Recognition of CDP-paratose 2-epimerase by a helical minibinder

A phenylalanine on a target helix, surrounded by nonpolar binder side chains, marks this site on CDP-paratose 2-epimerase from Armatimonadota. The binder has 90 residues and three helices. All structures and binding effects here are computed, and none has been tested experimentally.

Target: MKEYRLERSTTVRRPLEEVFQFFSAAENLQAITPPELQFEILTPLPIQMAVGTVIDYRIRLCGIPFYWQTEIVAWEPNRMFIDVQKKGPYRKWEHTHRFYERGRITLVEDEVVYAVPGGPLAPVLHRLFVGARVQRIFDYREAQIKFLLEGSSTR

Starting binder: RELTPKEFVRALKKAFEEIVREALAKTNLDEEGKRRLTEREKREFIRAFKKLLKELEENGMEPLSPEEKRKARKKFRDLEKEFKKVMNEQ

The two are predicted to dock like this:
């Protein structure tokens, strides 16, 4: 099974605790997900974030709904957390979030290890669609985090 | 922008053509041999796509309503049909 890895880093001009609190509220994940995915949290809100927490989502790709279930497997307030796909469109999706304080700003690091379904088609699917979609997800996420936490960049 | 199903399968066909071109470049086949290789690769590409769609259907629907499941299954069937159509165009 071929695994792919994405590593992203961005800065947010807000205190570490404020940034982590934003990510600890599951409802905020929808706001930082590209709108074309129509990401919808199915698990009743509010959600208590802790190791073992399971969150159900729905996304849409080309009008087709997909169920996505993730589990929190590590939770260290103001430091890091890890969520893994239990069921969903990927063969594997493991997302590590790390938070560091750098003076008056917070460094947010994302590492995703993922694998694409489709057996012999998987490399083709990754090259044509999946790789760019994963990049788009994090491009949008980083822009939205700054917009929502640092105030309006569109003033 | 979200790809339409048609745009999606057309991109897969283009990738198939590149795969076959690369495979043919590694051989010294005559025209009959090239045709047979192309047809074999086409059949395997279609089979892999059908298997992918079945896997996505089985893994992506569990908590969906019966109506949503029915609509998604129809879209997968339509996507499979469109893919076969595109792959068989010359």
């Amino acid at each position: 099974m071929k695994e792919y890895r994405l590593e992203r880093s961005t800065t947010v001009r807000r205190p570490l605790e404020e940034v982590f609190q934003f990510f600890s509220a599951a409802e905020n994940l929808q706001a930082i997900t590209p709108p074309e995915l129509q990401f919808e949290i199915l698990t009743p809100l509010p959600i208590q974030m802790a190791v073992g927490t399971v969150i159900d989502y729905r996304i849409r790709l080309c009008g087709i709904p997909f169920y996505w279930q993730t589990e929190i497997v590590a939770w260290e307030p103001n430091r890091m957390f890890i969520d893994v796909q239990k069921k969903g469109p990927y063969r594997k999706w493991e997302h590590t979030h790390r938070f560091y304080e750098r003076g008056r700003i917070t460094l947010v690091e994302d590492e995703v290890v993922y694998a694409v379904p489709g057996g012999p088609l998987a490399p083709v699917l990754h090259r044509l669609f999946v790789g760019a979609r994963v990049q788009r997800i994090f491009d949008y996420r980083e822009a939205q985090i700054k917009f929502l936490l640092e105030g309006s960049s569109t003033r | 922008r979200e790809l339409t199903p048609k745009e999606f399968v057309r991109a897969l066909k283009k990738a198939f053509e590149e795969i076959v071109r690369e495979a043919l470049a590694k051989t010294n086949l005559d025209e009959e041999g090239k045709r047979r290789l192309t047809e074999r690769e086409k059949r395997e590409f279609i089979r892999a796509f059908k298997k992918l769609l079945k896997e996505l259907e089985e893994n992506g629907m569990e908590p969906l309503s019966p109506e949503e499941k029915r609509k998604a299954r129809k879209k997968f069937r339509d996507l499979e049909k469109e893919f076969k159509k595109v792959m068989n165009e010359q």

Each trial alters the parent sequence, meaning the best binder so far. Residues belong to the binder unless assigned to the target.

Trial 1. N59F/E68H replaces N59 in helix 2, which grazes target Y67, K87 and G88, and E68 in helix 3, which pairs with target R58 and R60. The binder is predicted to hold on far more loosely than its parent. No reliable pose emerges, so lost charge pairing is only a possible cause.

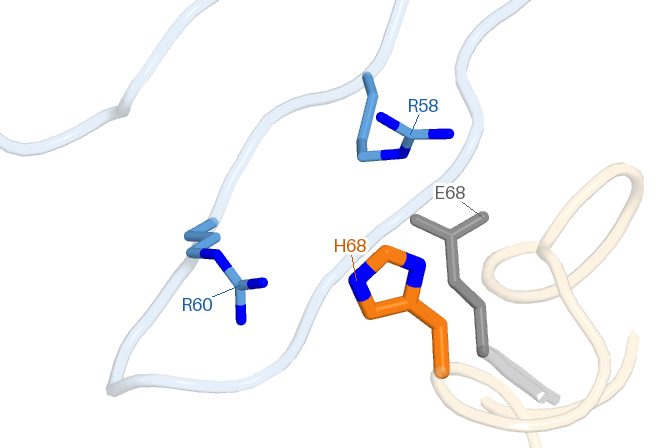
E68H beside target R58 and R60, with the old side chain gray, the new orange and target residues blue. Each close-up shows one of several predicted models, with close polar atoms joined by dashes; a bond that most other predictions lack is treated as absent in the text.

Trial 2. E2N/F8M/F49Q/E55Q alters loop residue E2, which engages target C62 and R133, and helical residues touching target F129, L121 and R91, respectively. Engineered into the parent sequence, the set loosens modeled binding. M8 keeps target F129 and adds C62, but the salt bridges to target R133 and R91 vanish and packing around target L121 thins. Either loss could contribute.

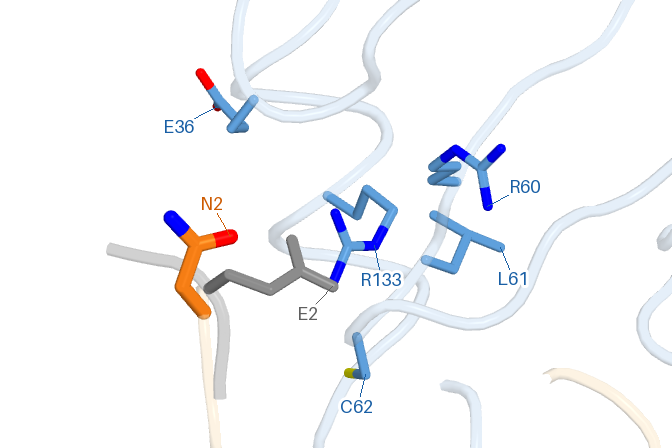
E2N near target E36, C62 and R133.

Trial 3. K71E reverses a helix 3 charge that has no lasting target contact. In the model, the mutant looks like an improvement, and it becomes the parent sequence. E71 forms a salt bridge with target R60 and rests against target P65, suggesting that an acid complements this basic edge.

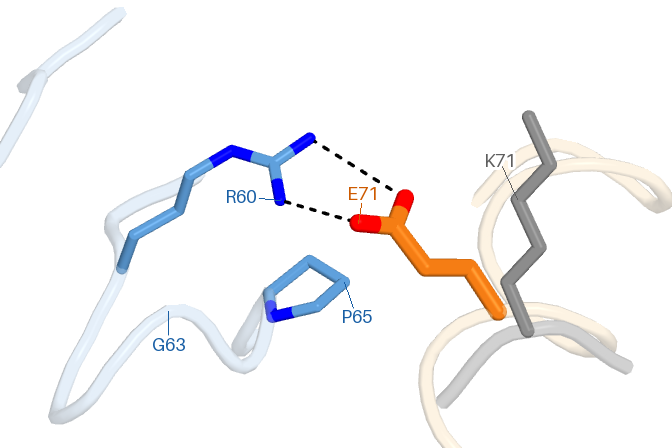
K71E near target R60, G63 and P65.

Trial 4. E2M removes the glutamate that bonds to the target C62 backbone and pairs with target R133. Binding is predicted to be essentially unchanged, and the parent stays. M2 lies against target E36, perhaps offsetting the lost polar contacts.

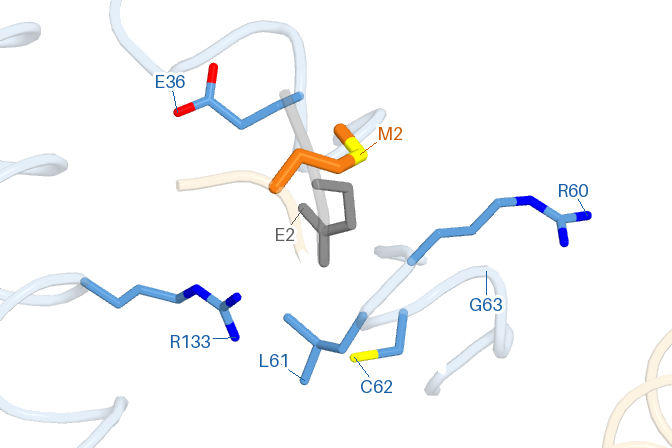
E2M near target E36, C62 and R133.

Trial 5. E2Q/G60T changes that glutamate and a helix 2 glycine whose backbone bonds to that of target Y67. Predicted binding is stronger, and both substitutions are kept. Q2 hydrogen-bonds to the backbone of target E36, R60 and C62, while T60 retains the backbone bond and nestles against target F66, G88 and P89. An amide can donate hydrogen bonds where a carboxylate cannot, and threonine adds compact bulk; either may explain the gain.

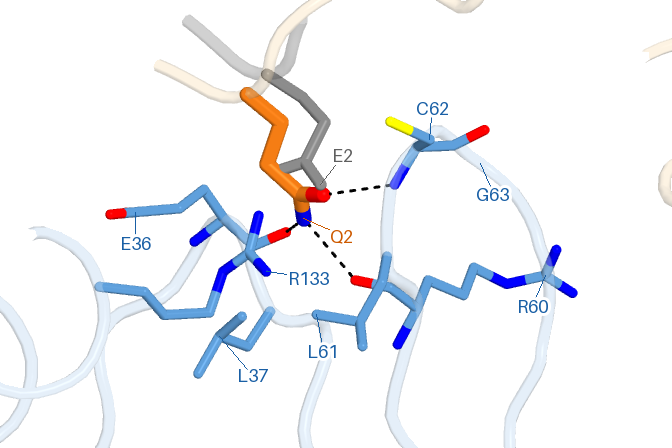
E2Q near target E36, R60 and C62.

Trial 6. Q2L/T60L puts leucine in place of both the backbone-binding amide and the threonine beside target F66. The computed binding outlook is strongly negative. L2 disengages, and L60 touches only target F66, without the backbone bond. Leucine's side chain cannot hydrogen-bond and may be too large at position 60.

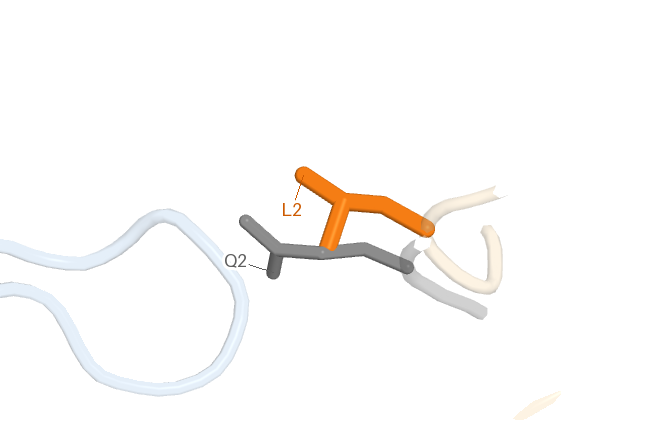
Q2L, with the old binder laid onto the new pose and no target residue close enough to draw.

Trial 7. K54E reverses a helix 2 charge with no stable target partner. The binder is expected to hold on about as tightly as the parent sequence, which stays. E54 also finds no partner, probably explaining the indifference.

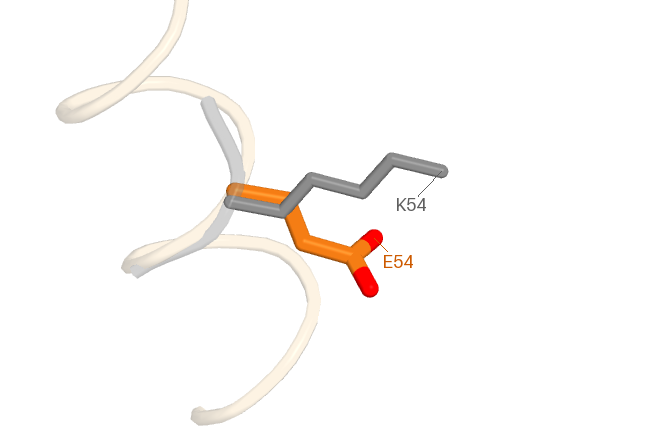
K54E, with no target residue close enough to draw.

Trial 8. P63G removes a loop proline resting on target Y67. Introduced into the parent sequence, it loosens predicted binding. G63 only brushes target L42 and Y67, while helix 1 gains contacts and F45 leaves target L121. Reduced packing or greater loop flexibility may be costly in this background.

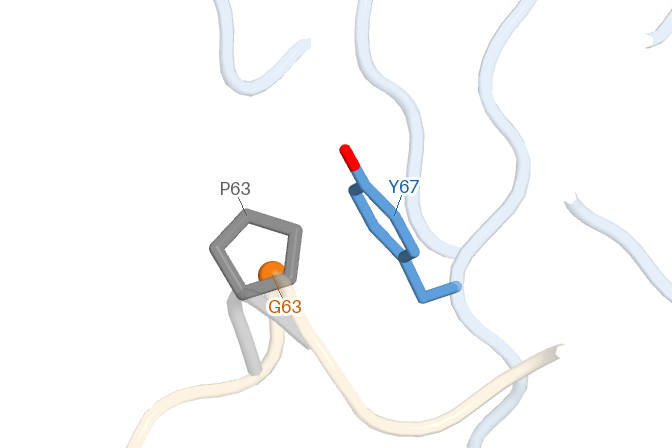
P63G beside target Y67.

Trial 9. P5F/P63G/F76R/K84L combines that loop substitution with changes at P5 in helix 1, which grazes target C62, and in helix 3, where F76 touches target I64 and F66 and K84 is unengaged. As modeled, the mutant looks like an improvement, and all four substitutions carry forward. F5 covers target C62 and I64, R76 keeps target I64, and L84 stays unengaged. E62 now meets target Y67, possibly compensating for the proline, and E18 pairs with target R127. The new aromatic packing plausibly helps, but no substitution can be credited alone.

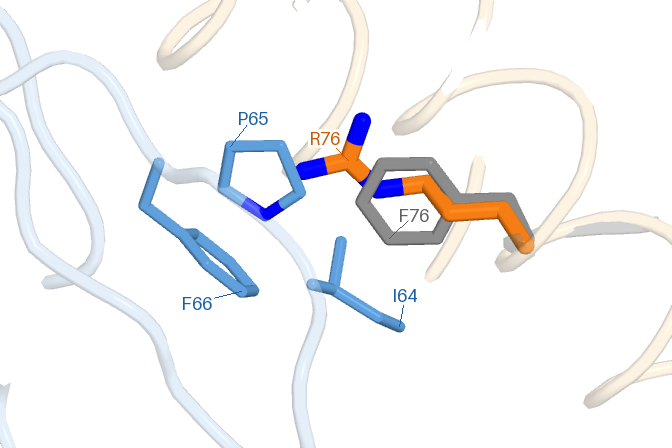
F76R near target I64, P65 and F66.

Trial 10. R76H shortens the side chain lying against target I64. The computation predicts little change in binding, and R76 stays. H76 only skims target I64, suggesting that this contact contributes little.

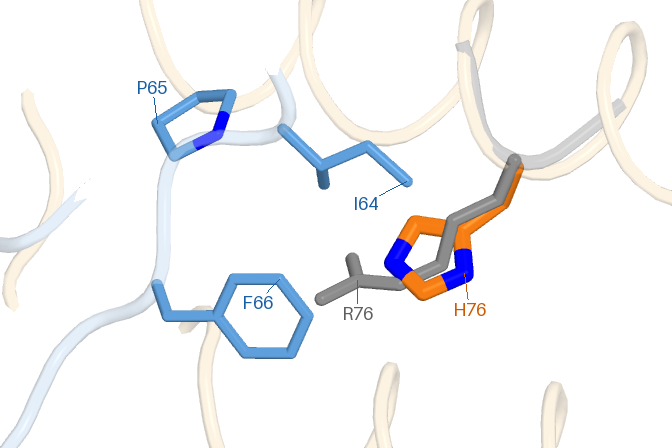
R76H near target I64, P65 and F66.

Trial 11. F49L/E55R/N59Y/E71R replaces residues contacting target L121, P117, the G88 backbone and R60, respectively. Predicted binding is far weaker. Without a dependable pose, contacts cannot explain this, although arginines at 55 and 71 might be repelled by target R91 and R60.

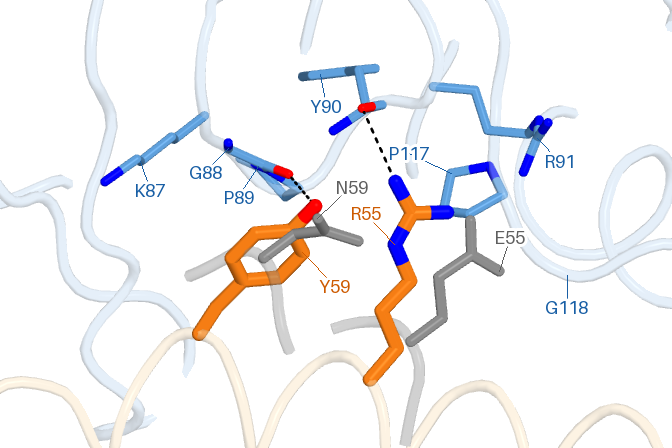
E55R/N59Y near target K87, G88, R91 and P117.

Trial 12. Q2E/L64Y/E71K/R76F reverts the backbone-binding amide, the partner of target R60 and a neighbor of target I64, and enlarges loop residue L64, which sits against target R58, P65 and Y67. The modeled binding outlook is strongly unfavorable. E2 and F76 make only glancing contact, K71 disengages, and Y64 keeps only target Y67. Losing the salt bridge at 71 probably contributes, consistent with trial 3.

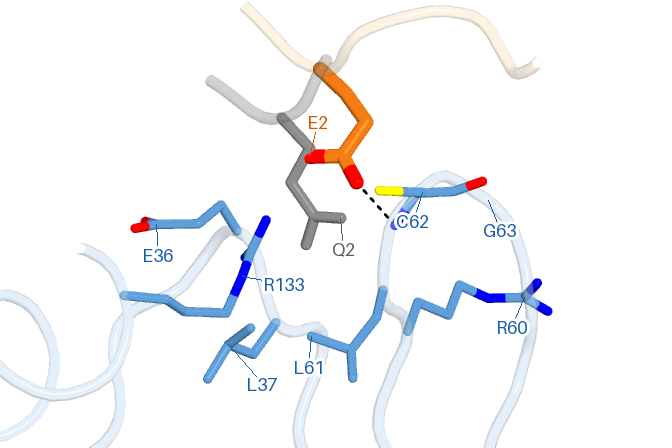
Q2E near target E36, R60 and C62.

Trial 13. L3M/A15I/E71G/L79R changes loop residue L3 on target F129, E71 opposite target R60, and helical A15 and L79, which skim the target's V124 region and I64, respectively. The binder is predicted to hold on far more loosely. I15 meets target V124 and L128, and R79 bonds to the target G63 backbone, but positions 3, 11 and 12 leave target F129 and G71 has no partner. These losses apparently outweigh the gains.

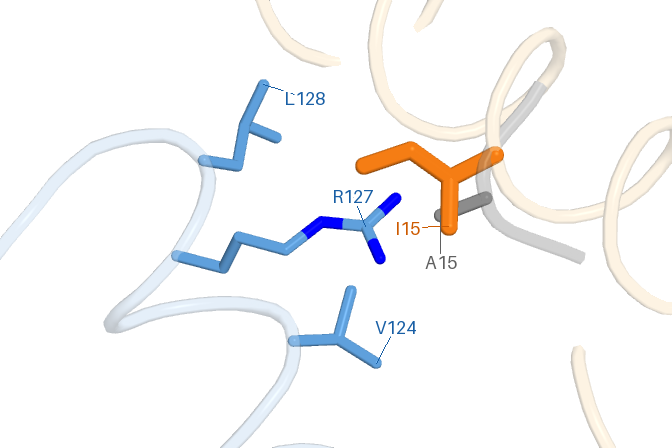
A15I near target V124, R127 and L128.

Trial 14. F45Y/R76H alters the helix 2 ring on target L121 and the arginine on target I64. Built into the parent sequence, the pair greatly loosens computed binding. Both contacts persist, yet L3, A11 and L12 leave target F129. Since R76H alone is about neutral, the added hydroxyl is the likelier cause, perhaps disturbing nonpolar packing.

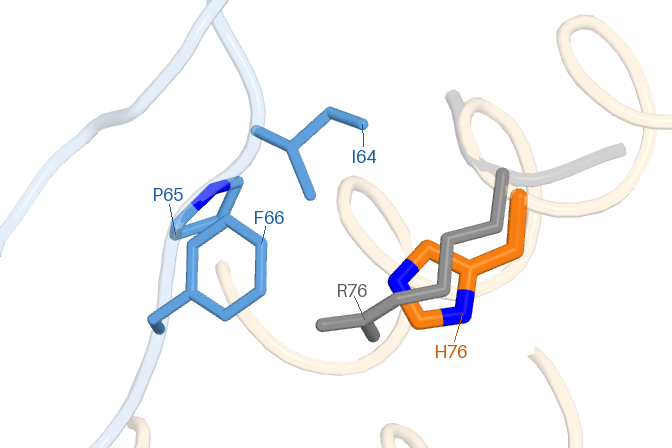
R76H beside target I64, P65 and F66.

Trial 15. T60Y enlarges the residue seated against target F66, G88 and P89. In the prediction, the mutant looks like a large step backward. Y60 touches target P65 and F66 but loses target G88, P89 and the backbone bond to target Y67. As with leucine, bulk probably holds the backbones apart.

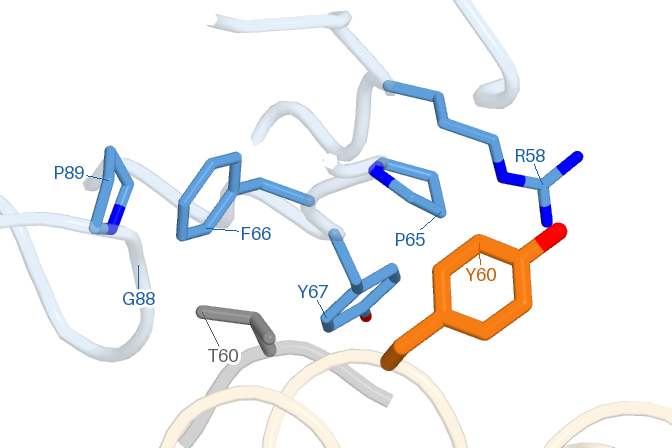
T60Y near target F66, Y67, G88 and P89.

Trial 16. E68D shortens the acid that pairs with target R58 and touches target P65. Binding is predicted to stay about the same, and E68 remains. D68 keeps these contacts and adds a salt bridge to target R60, suggesting that charge matters more here than length.

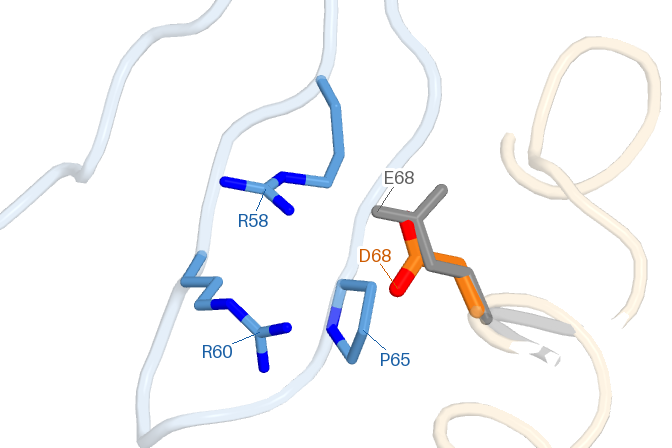
E68D near target R58, R60 and P65.

The best design comes from trial 9. It carries E2Q/P5F/G60T/P63G/K71E/F76R/K84L and is predicted to bind far better than the starting binder, through a confidently modeled interface.

Final binder: RQLTFKEFVRALKKAFEEIVREALAKTNLDEEGKRRLTEREKREFIRAFKKLLKELEENTMEGLSPEEKREARKKRRDLEKEFLKVMNEQ

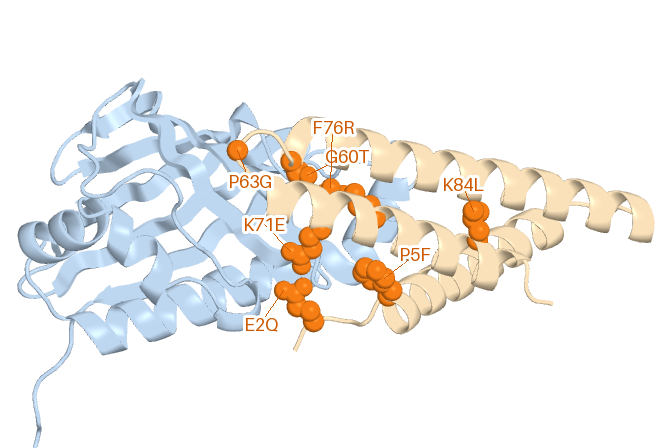
The final complex, with the target pale blue, the binder pale orange and side chains differing from the start as orange spheres.

The predictions favor a nonpolar face: L3, F8, A11 and L12 around target F129; F45, A48 and F49 on target L121; L52 and L56 over target L125 and F66; and F5 against target C62 and I64. They favor acids at 68 and 71 opposite target R58 and R60. Glutamine at 2 and compact threonine at 60, favored as a pair, bond to the target backbone. Positions 54 and 76 appear more tolerant. The models argue against bulk at 60, removing the proline at 63 on its own and, less certainly because those substitutions come in combinations, added polarity at 45 or 49 and the loss of either acid. New contacts elsewhere are a poor predicted exchange for the packing around target F129.